Editing a nanobody against an N-acetyltransferase

The target was an N-acetyltransferase family protein from Alphaproteobacteria: MTFQIRDATPSDAAAILPIFNQAVLETTAVWSDQPSDLASREEWIHTRVSKNLPVLVCEAEGAILGYAALSDFRPLDGYRSTKENSVFVDITQHRRGIGRALMTVLLQRARQIEAHAVVAAIDSTNAASISLHGSFGFAEVGRLPQVGQKFGSWLDLIYMQKLL

The binder began as this nanobody: QVQLAETGGGLVQPGGARTLSCAASESISSINFMGWYRQAPGKPRELVAEITIDGGKDYGDSLKGRFTISRDNAANTVNLQMNNLAPEDTALYYCNAAILKNGVFDEYWGQGTQVTVSS

Backbone model:
């Protein structure tokens, strides 16, 4: 199996959108009840690219199977060396190593833009994401019980962090 | 092209232990991921254990504590120690490697080694 990890362009928004909306509608990976639209995904890419923040896609056999990005952790200037990561994989493509491929390249890019810390915000029940981040040297640094809600349930947020 | 060769399979009594070994044709210090998967008859292939180039480890559900993956750079092998084996651990165990080069991940698989836990 061969995966290609490359920078996204706005034309990748059409392939990213269903992956994002699957996460919105079917999982607790995104704490919103409202699916996104194409224009919002295009703008999401534009905003990050304009700030020299990586947006990566995983491509195999002509299809986009997942994507990952870095964002600023918080808006105040003192946080400028801390980034937040996100990784999304098409639910039908789980357990094919796509998440680890995206994380490998995303962390290389984090070093290239001189990030000092990378933070992930993860639903406490998402054992796969917690395990993935742990395998890349992230450690749990905080837990916020019942700060979100979805599907009629309260959700706990875990922060995991890697210092580069 | 990476070639992977598994050894250490065979018949084991319940409660027993076994170590599987995977030798690689390239230096394991240059391989981003190496690990073990298993497949029982009629079931999908599943992750058993994986070790990254930086030494990070991941395990399949309920296997952490019983199974331990390790890297032996001198022998150029990745090893899987399996303890307290039970009949549900009967499977064909495959070595896997993944290498990142120029933004491309390539996966390689061994032929597999059978582990059978008898009653």

The site combined the target's N-terminal stretch, Met1 to Ile5, which is mostly strand, with a loop holding Arg96 and Gly97 and two helical patches. One patch presented Arg100, Ala101, Thr104 and Val105, and the other Ser131, Leu132, Ser135 and Phe136. Numbering runs sequentially along each chain, without an antibody scheme, and every edit was to the binder. All structures and effects on binding are a prediction model's presumably sensible estimates, and none was measured.

The first variant made Phe105→Lys in CDR3, the binder's third complementarity-determining loop. The starting design had no reliable placement on the target, so the phenylalanine's contacts were unknown. The variant ranked worse and was dropped. It could not be placed either, leaving no contacts to explain the result.

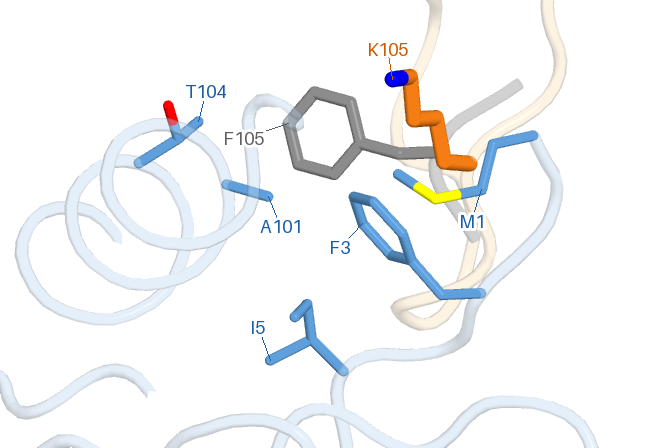
Phe105→Lys is shown near target Phe3 and Ala101, with the old side chain gray, the new one orange and target residues blue. Here and below, any dashes link polar atoms that lie close in one sampled model; some don't hold up in repeat predictions, and the text doesn't count them.

Also built on the starting design, Thr52→Asn/Lys57→Thr/Phe105→Tyr/Glu107→Asp changed CDR2 and CDR3 together. It ranked better and became the best design so far. A defined complex appeared, with binder Tyr105 and Asp107 making backbone-to-backbone hydrogen bonds to target Phe3 and Met1, as neighboring strands do. They also packed against target Ala101 and Met1, respectively. Binder Asn52 hydrogen-bonded to the backbone of target Ser135, a residue that binder Thr57 only grazed. This comparison could not divide the credit among the four edits.

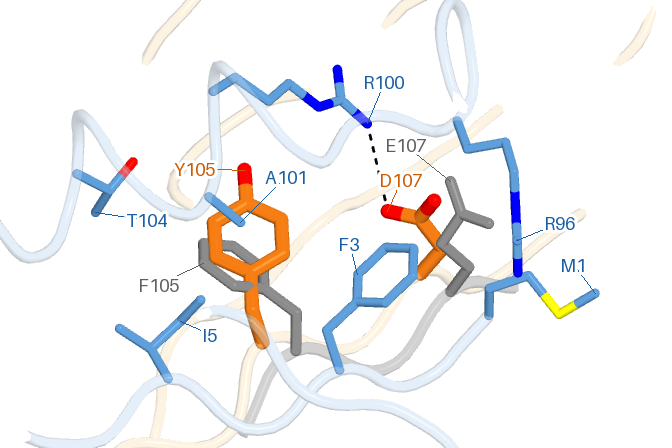
Phe105→Tyr/Glu107→Asp is shown with target Met1, Phe3 and Ala101.

Leu100→Gly removed a CDR3 side chain that rested on target Thr104 and Val105. The variant was far inferior by the score, and its position on the target became uncertain. Glycine probably both gave up hydrophobic contact and loosened the loop.

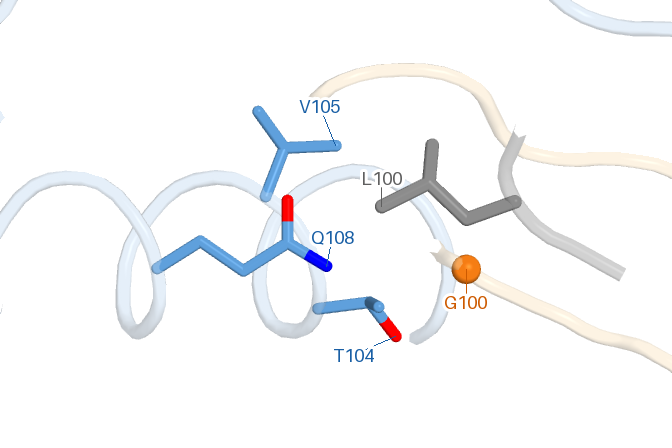
Leu100→Gly is shown with target Thr104 and Val105.

Val104→Ile enlarged a residue that only brushed target Thr2, Phe3 and Gln4. It outperformed the best design so far in silico and was kept. The isoleucine packed against target Gln4, suggesting that one extra carbon improved its reach while preserving the branched shape that suits a strand.

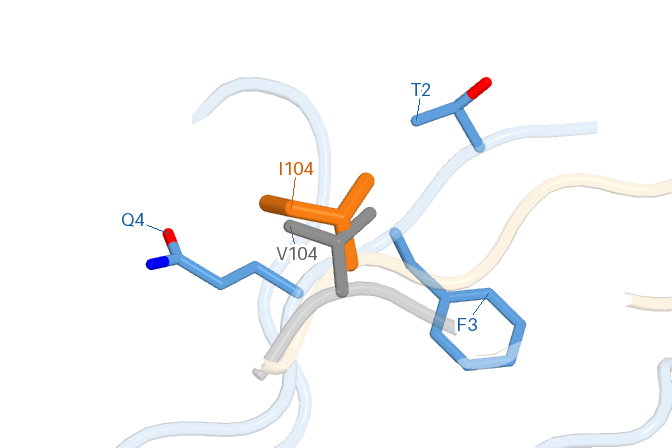
Val104→Ile is shown with target Thr2, Phe3 and Gln4.

Leu100→Phe/Gly103→Ala/Ile104→Leu/Asp107→Glu altered four contacting residues. The leucine had lain against target Ala101, Thr104 and Val105, and the isoleucine against target Gln4, while the glycine and aspartate paired with the backbones of target Ile5 and Met1. This variant ranked far worse. No dependable complex remained, so the responsible edit could not be identified.

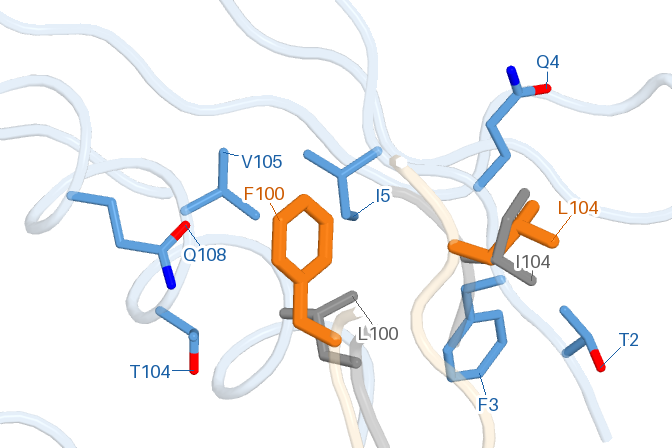
Leu100→Phe/Ile104→Leu is shown with target Gln4, Thr104 and Val105.

In CDR2, Asp58→Ile replaced a residue that hydrogen-bonded to target Ser131. The edit was predicted to stabilize the complex greatly and was carried forward. Isoleucine packed against target Ser131 and Ser135. Burying a carboxylate costs favorable interactions with water, which one hydrogen bond may not repay, so a nonpolar group plausibly suited this patch despite its serines.

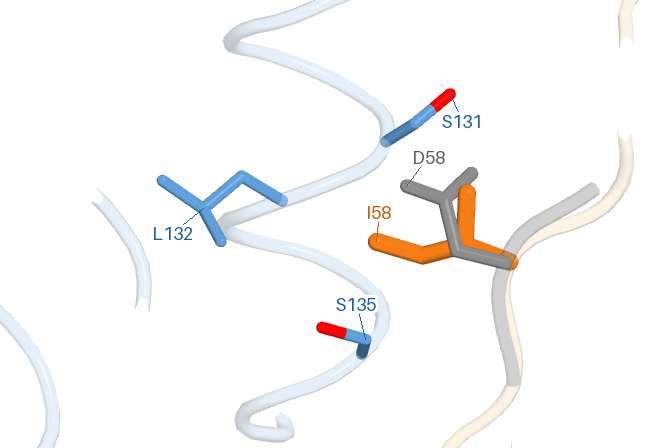
Asp58→Ile is shown with target Ser131, Leu132 and Ser135.

Leu100→Ile reshaped the side chain touching target Ala101, Thr104 and Val105. The ranking hardly moved, and leucine stayed. Isoleucine still reached target Ala101 and Thr104, apparently enough for a hydrophobic residue of the same size to serve.

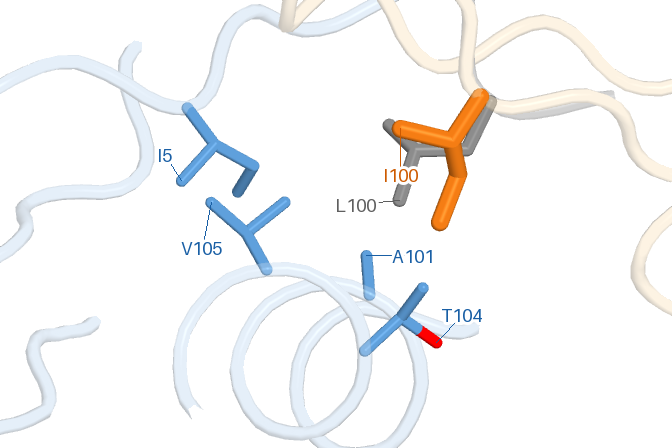
Leu100→Ile is shown with target Ala101, Thr104 and Val105.

Lys101→Arg/Asp106→Thr changed a lysine with no lasting target contact and an aspartate that packed against and hydrogen-bonded to target Thr2. The pair was computed to be roughly neutral and was not adopted. Arginine found no regular partner, threonine only skimmed target Met1 and Thr2, and binder Asp107 lost one hydrogen bond to target Met1. Those polar contacts seemed to offer little net benefit.

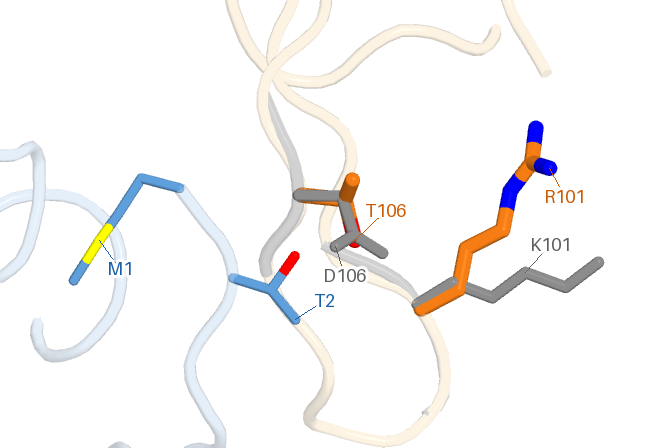
Lys101→Arg/Asp106→Thr is shown with target Met1 and Thr2.

Gly103→Leu/Asp106→Thr repeated the edit beside target Thr2 and added a side chain where glycine paired with the backbone of target Ile5. Superior by the score, it became the best design so far. Binder Leu103 kept the backbone bond and reached target Val105, while binder Thr106 hydrogen-bonded to target Thr2. Binder Leu100 and Ile104 ceased packing against target Ala101 and Gln4, respectively. The new hydrophobic contact was a likely source of the gain, although neither edit was tested alone.

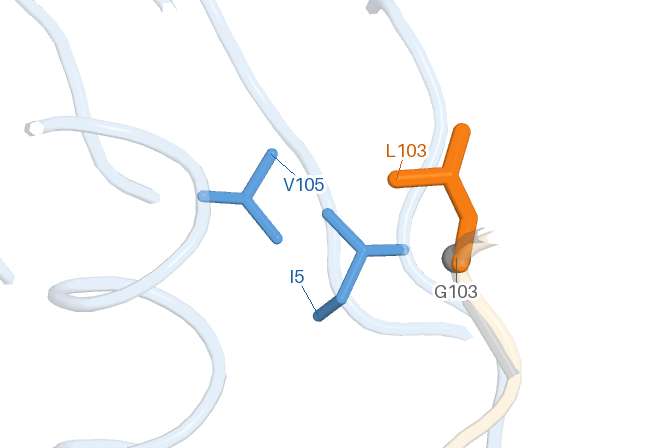
Gly103→Leu is shown with target Ile5 and Val105.

In CDR1, Phe33→Gln replaced a ring lying against target Arg100 and Phe136. It was computed to be strongly unfavorable. Glutamine still met target Arg100 and added a hydrogen bond to target Thr104, and binder Asp54 gained a salt bridge to target Lys162. However, the contact with target Phe136 disappeared, along with several made by CDR3. New polar bonds apparently could not replace the aromatic packing.

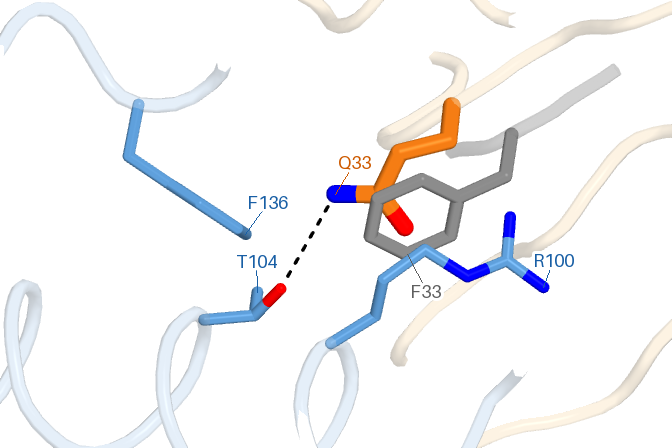
Phe33→Gln is shown with target Arg100, Thr104 and Phe136.

Asn52→Thr restored the starting residue where asparagine hydrogen-bonded to the backbone of target Ser135. The variant underperformed in silico. Threonine made only glancing contact there, probably because its shorter side chain could not reach the backbone. Reverting this one edit showed that asparagine contributed in its own right.

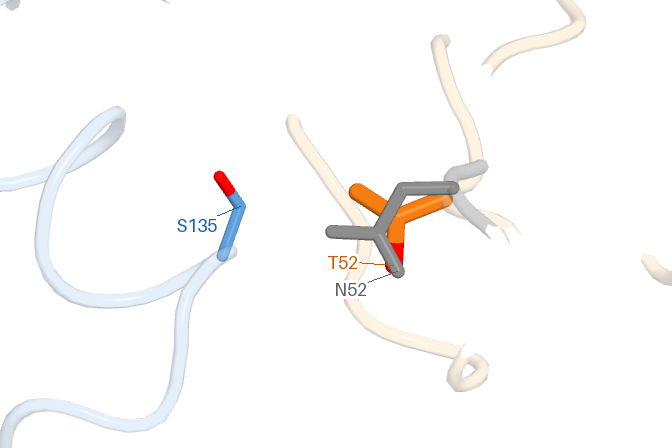
Asn52→Thr is shown with target Ser135.

Tyr105→Phe took the hydroxyl from a residue that packed against target Phe3, Gly97 and Ala101 and hydrogen-bonded to target Arg100. This was predicted to destabilize the complex. Phenylalanine kept the backbone pairing with target Phe3 and traded contact with target Gly97 for Thr104, but lost the bond to the arginine. The hydroxyl probably helped seat the loop, since nearby contacts shifted too, and new salt bridges from binder Asp61 and Asp107 did not compensate.

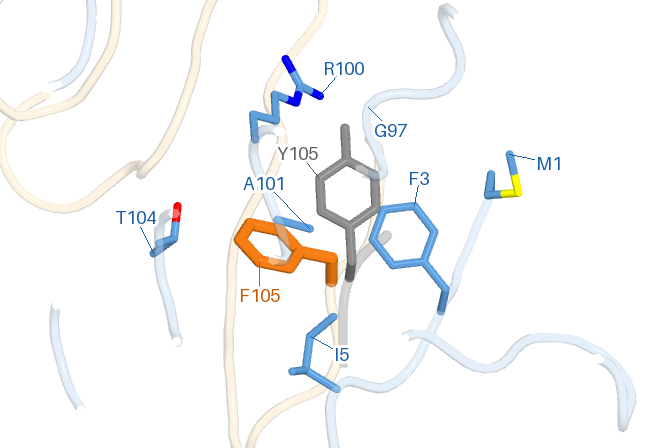
Tyr105→Phe is shown with target Phe3, Gly97 and Arg100.

Thr106→Val swapped a hydroxyl for a methyl group in the residue hydrogen-bonded to target Thr2. It ranked about level with the best design so far, which was retained. Valine packed against the same target residue, suggesting that the hydrogen bond was dispensable.

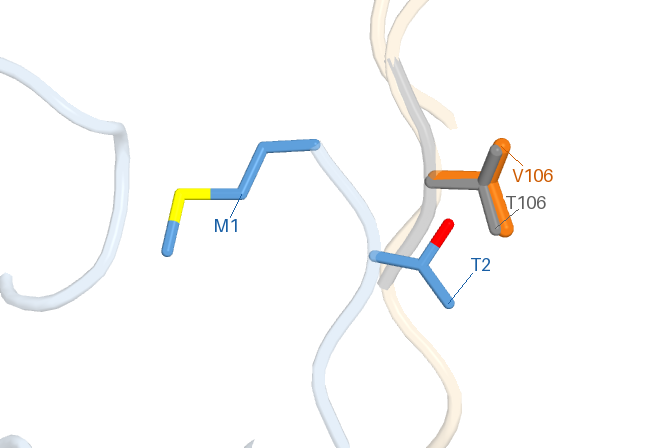
Thr106→Val is shown with target Met1 and Thr2.

Gly56→Tyr/Ala98→Trp put aromatic rings at two positions that lightly touched target Ser135 and Arg100, respectively. The variant underperformed by a wide margin in silico. Tyrosine reached target Gly137, and tryptophan met target Phe3, Arg96, Gly97 and Arg100. Meanwhile, binder Tyr105 lost its packing against target Phe3 and Gly97, as did binder Glu50 against target Arg100. Tryptophan may have crowded out useful neighbors, though either edit could have contributed.

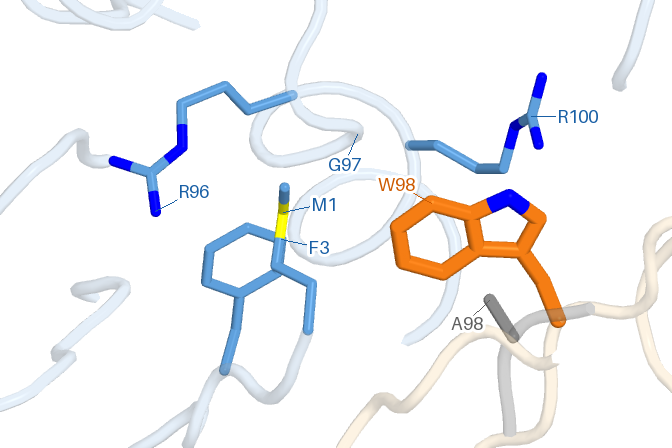
Ala98→Trp is shown with target Phe3, Arg96, Gly97 and Arg100.

Ala98→Gln/Leu100→Gly enlarged the alanine near target Arg100 and removed the leucine resting on target Thr104. It ranked far worse. Glutamine contacted target Gly97 and hydrogen-bonded to target Arg100, both interactions that binder Tyr105 now lost, while glycine had no stable partner. The glycine edit had already been costly alone, so glutamine's share remained unclear.

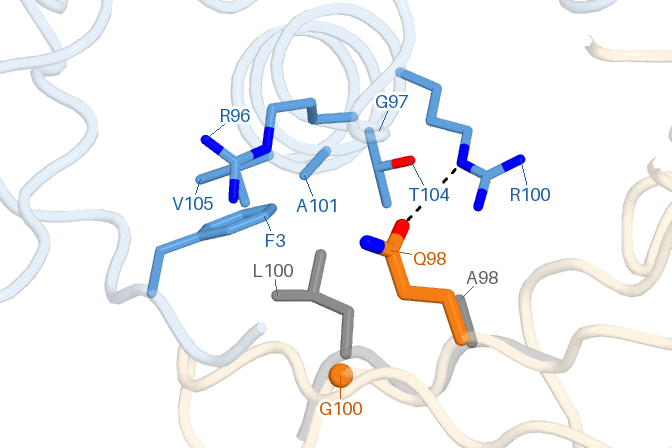
Ala98→Gln/Leu100→Gly is shown with target Gly97, Arg100 and Thr104.

Gly56→Asp/Thr57→Tyr/Ala98→Pro/Ile104→Leu changed residues with only faint contacts: the first two with target Ser135, the third with target Arg100 and the fourth with the target's N-terminal strand. The combination was computed to be highly unfavorable, and the binder could no longer be placed with confidence. Proline might have distorted CDR3, but there were no contacts to support an explanation.

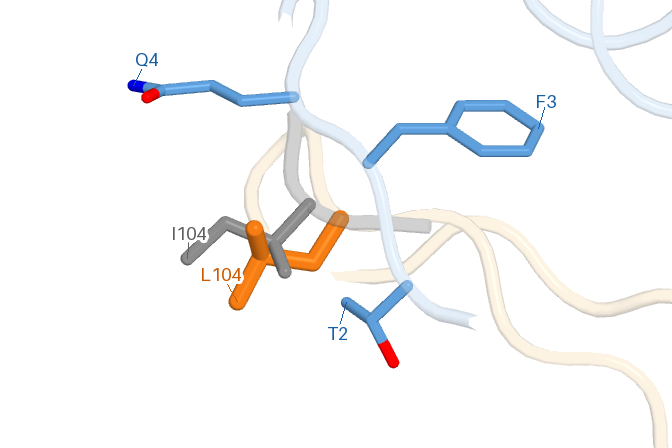
Ile104→Leu is shown with target Thr2, Phe3 and Gln4.

Thr106→Glu introduced a charge where threonine hydrogen-bonded to target Thr2. Predicted stability was essentially unchanged, and threonine stayed. Glutamate packed against target Thr2 instead, again suggesting a tolerant position.

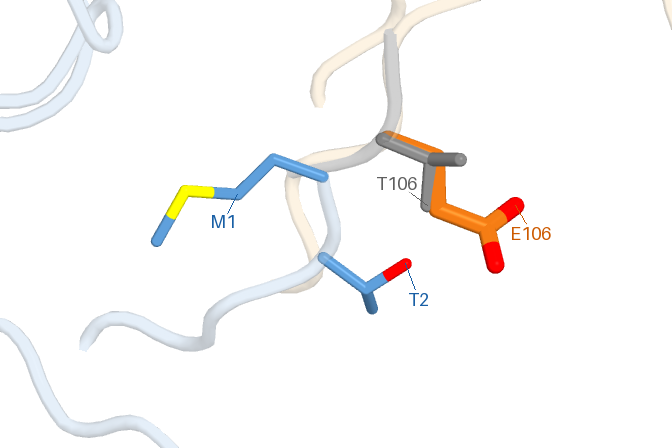
Thr106→Glu is shown with target Met1 and Thr2.

Asp107→Glu lengthened a residue that bonded to the backbone of target Met1 through both its backbone and its side chain. The variant was about equal by the score and was not kept. Glutamate preserved the backbone pairing but exchanged the other bond for a salt bridge to target Arg100, while binder Thr106 lost its bond to target Thr2. Gains and losses may have canceled.

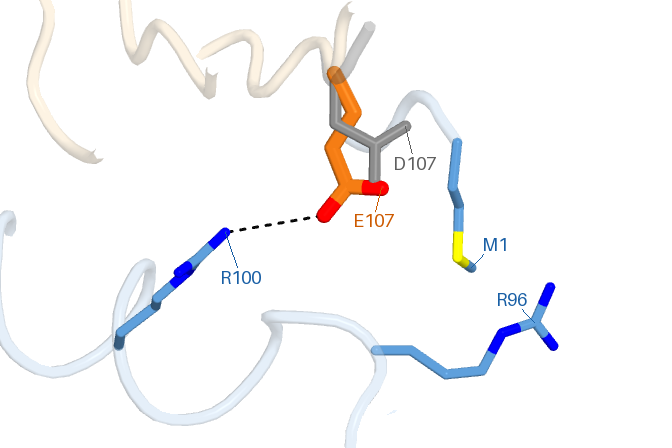
Asp107→Glu is shown with target Met1, Arg96 and Arg100.

The best design overall carried Thr52→Asn/Lys57→Thr/Asp58→Ile/Gly103→Leu/Val104→Ile/Phe105→Tyr/Asp106→Thr/Glu107→Asp. It ranked far better than the start, had a confidently predicted interface, and read: QVQLAETGGGLVQPGGARTLSCAASESISSINFMGWYRQAPGKPRELVAEINIDGGTIYGDSLKGRFTISRDNAANTVNLQMNNLAPEDTALYYCNAAILKNLIYTDYWGQGTQVTVSS

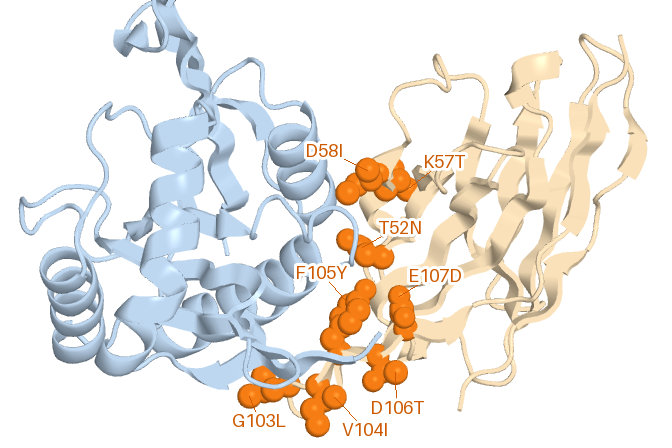
The final complex is shown with the target pale blue, the binder pale orange and side chains that differ from the start as orange spheres.

Against this target, the predictions favored a CDR3 whose backbone at positions 103, 105 and 107 paired with target Ile5, Phe3 and Met1. On that scaffold they preferred tyrosine at binder position 105, bonded to target Arg100, and leucine or isoleucine at binder position 100, against target Thor104. Isoleucine surpassed valine at binder position 104, and binder Leu103 probably helped by covering target Val105. Binder position 106 accepted polar, nonpolar and acidic residues, and 107 took either acid.

Outside CDR3, the predictions favored an aromatic ring at binder position 33 against target Arg100 and Phe136, asparagine at 52 to reach the backbone of target Ser135, and nonpolar isoleucine at 58 over the target's serines. Binder Glu50 formed a salt bridge with target Arg100 but was never varied. The predictions argued against glycine at binder position 100, glutamine at 33, aspartate at 58 and, less certainly, replacing the small Ala98. An added hydrogen bond or salt bridge offered no predicted gain when it came at the expense of the established aromatic contacts.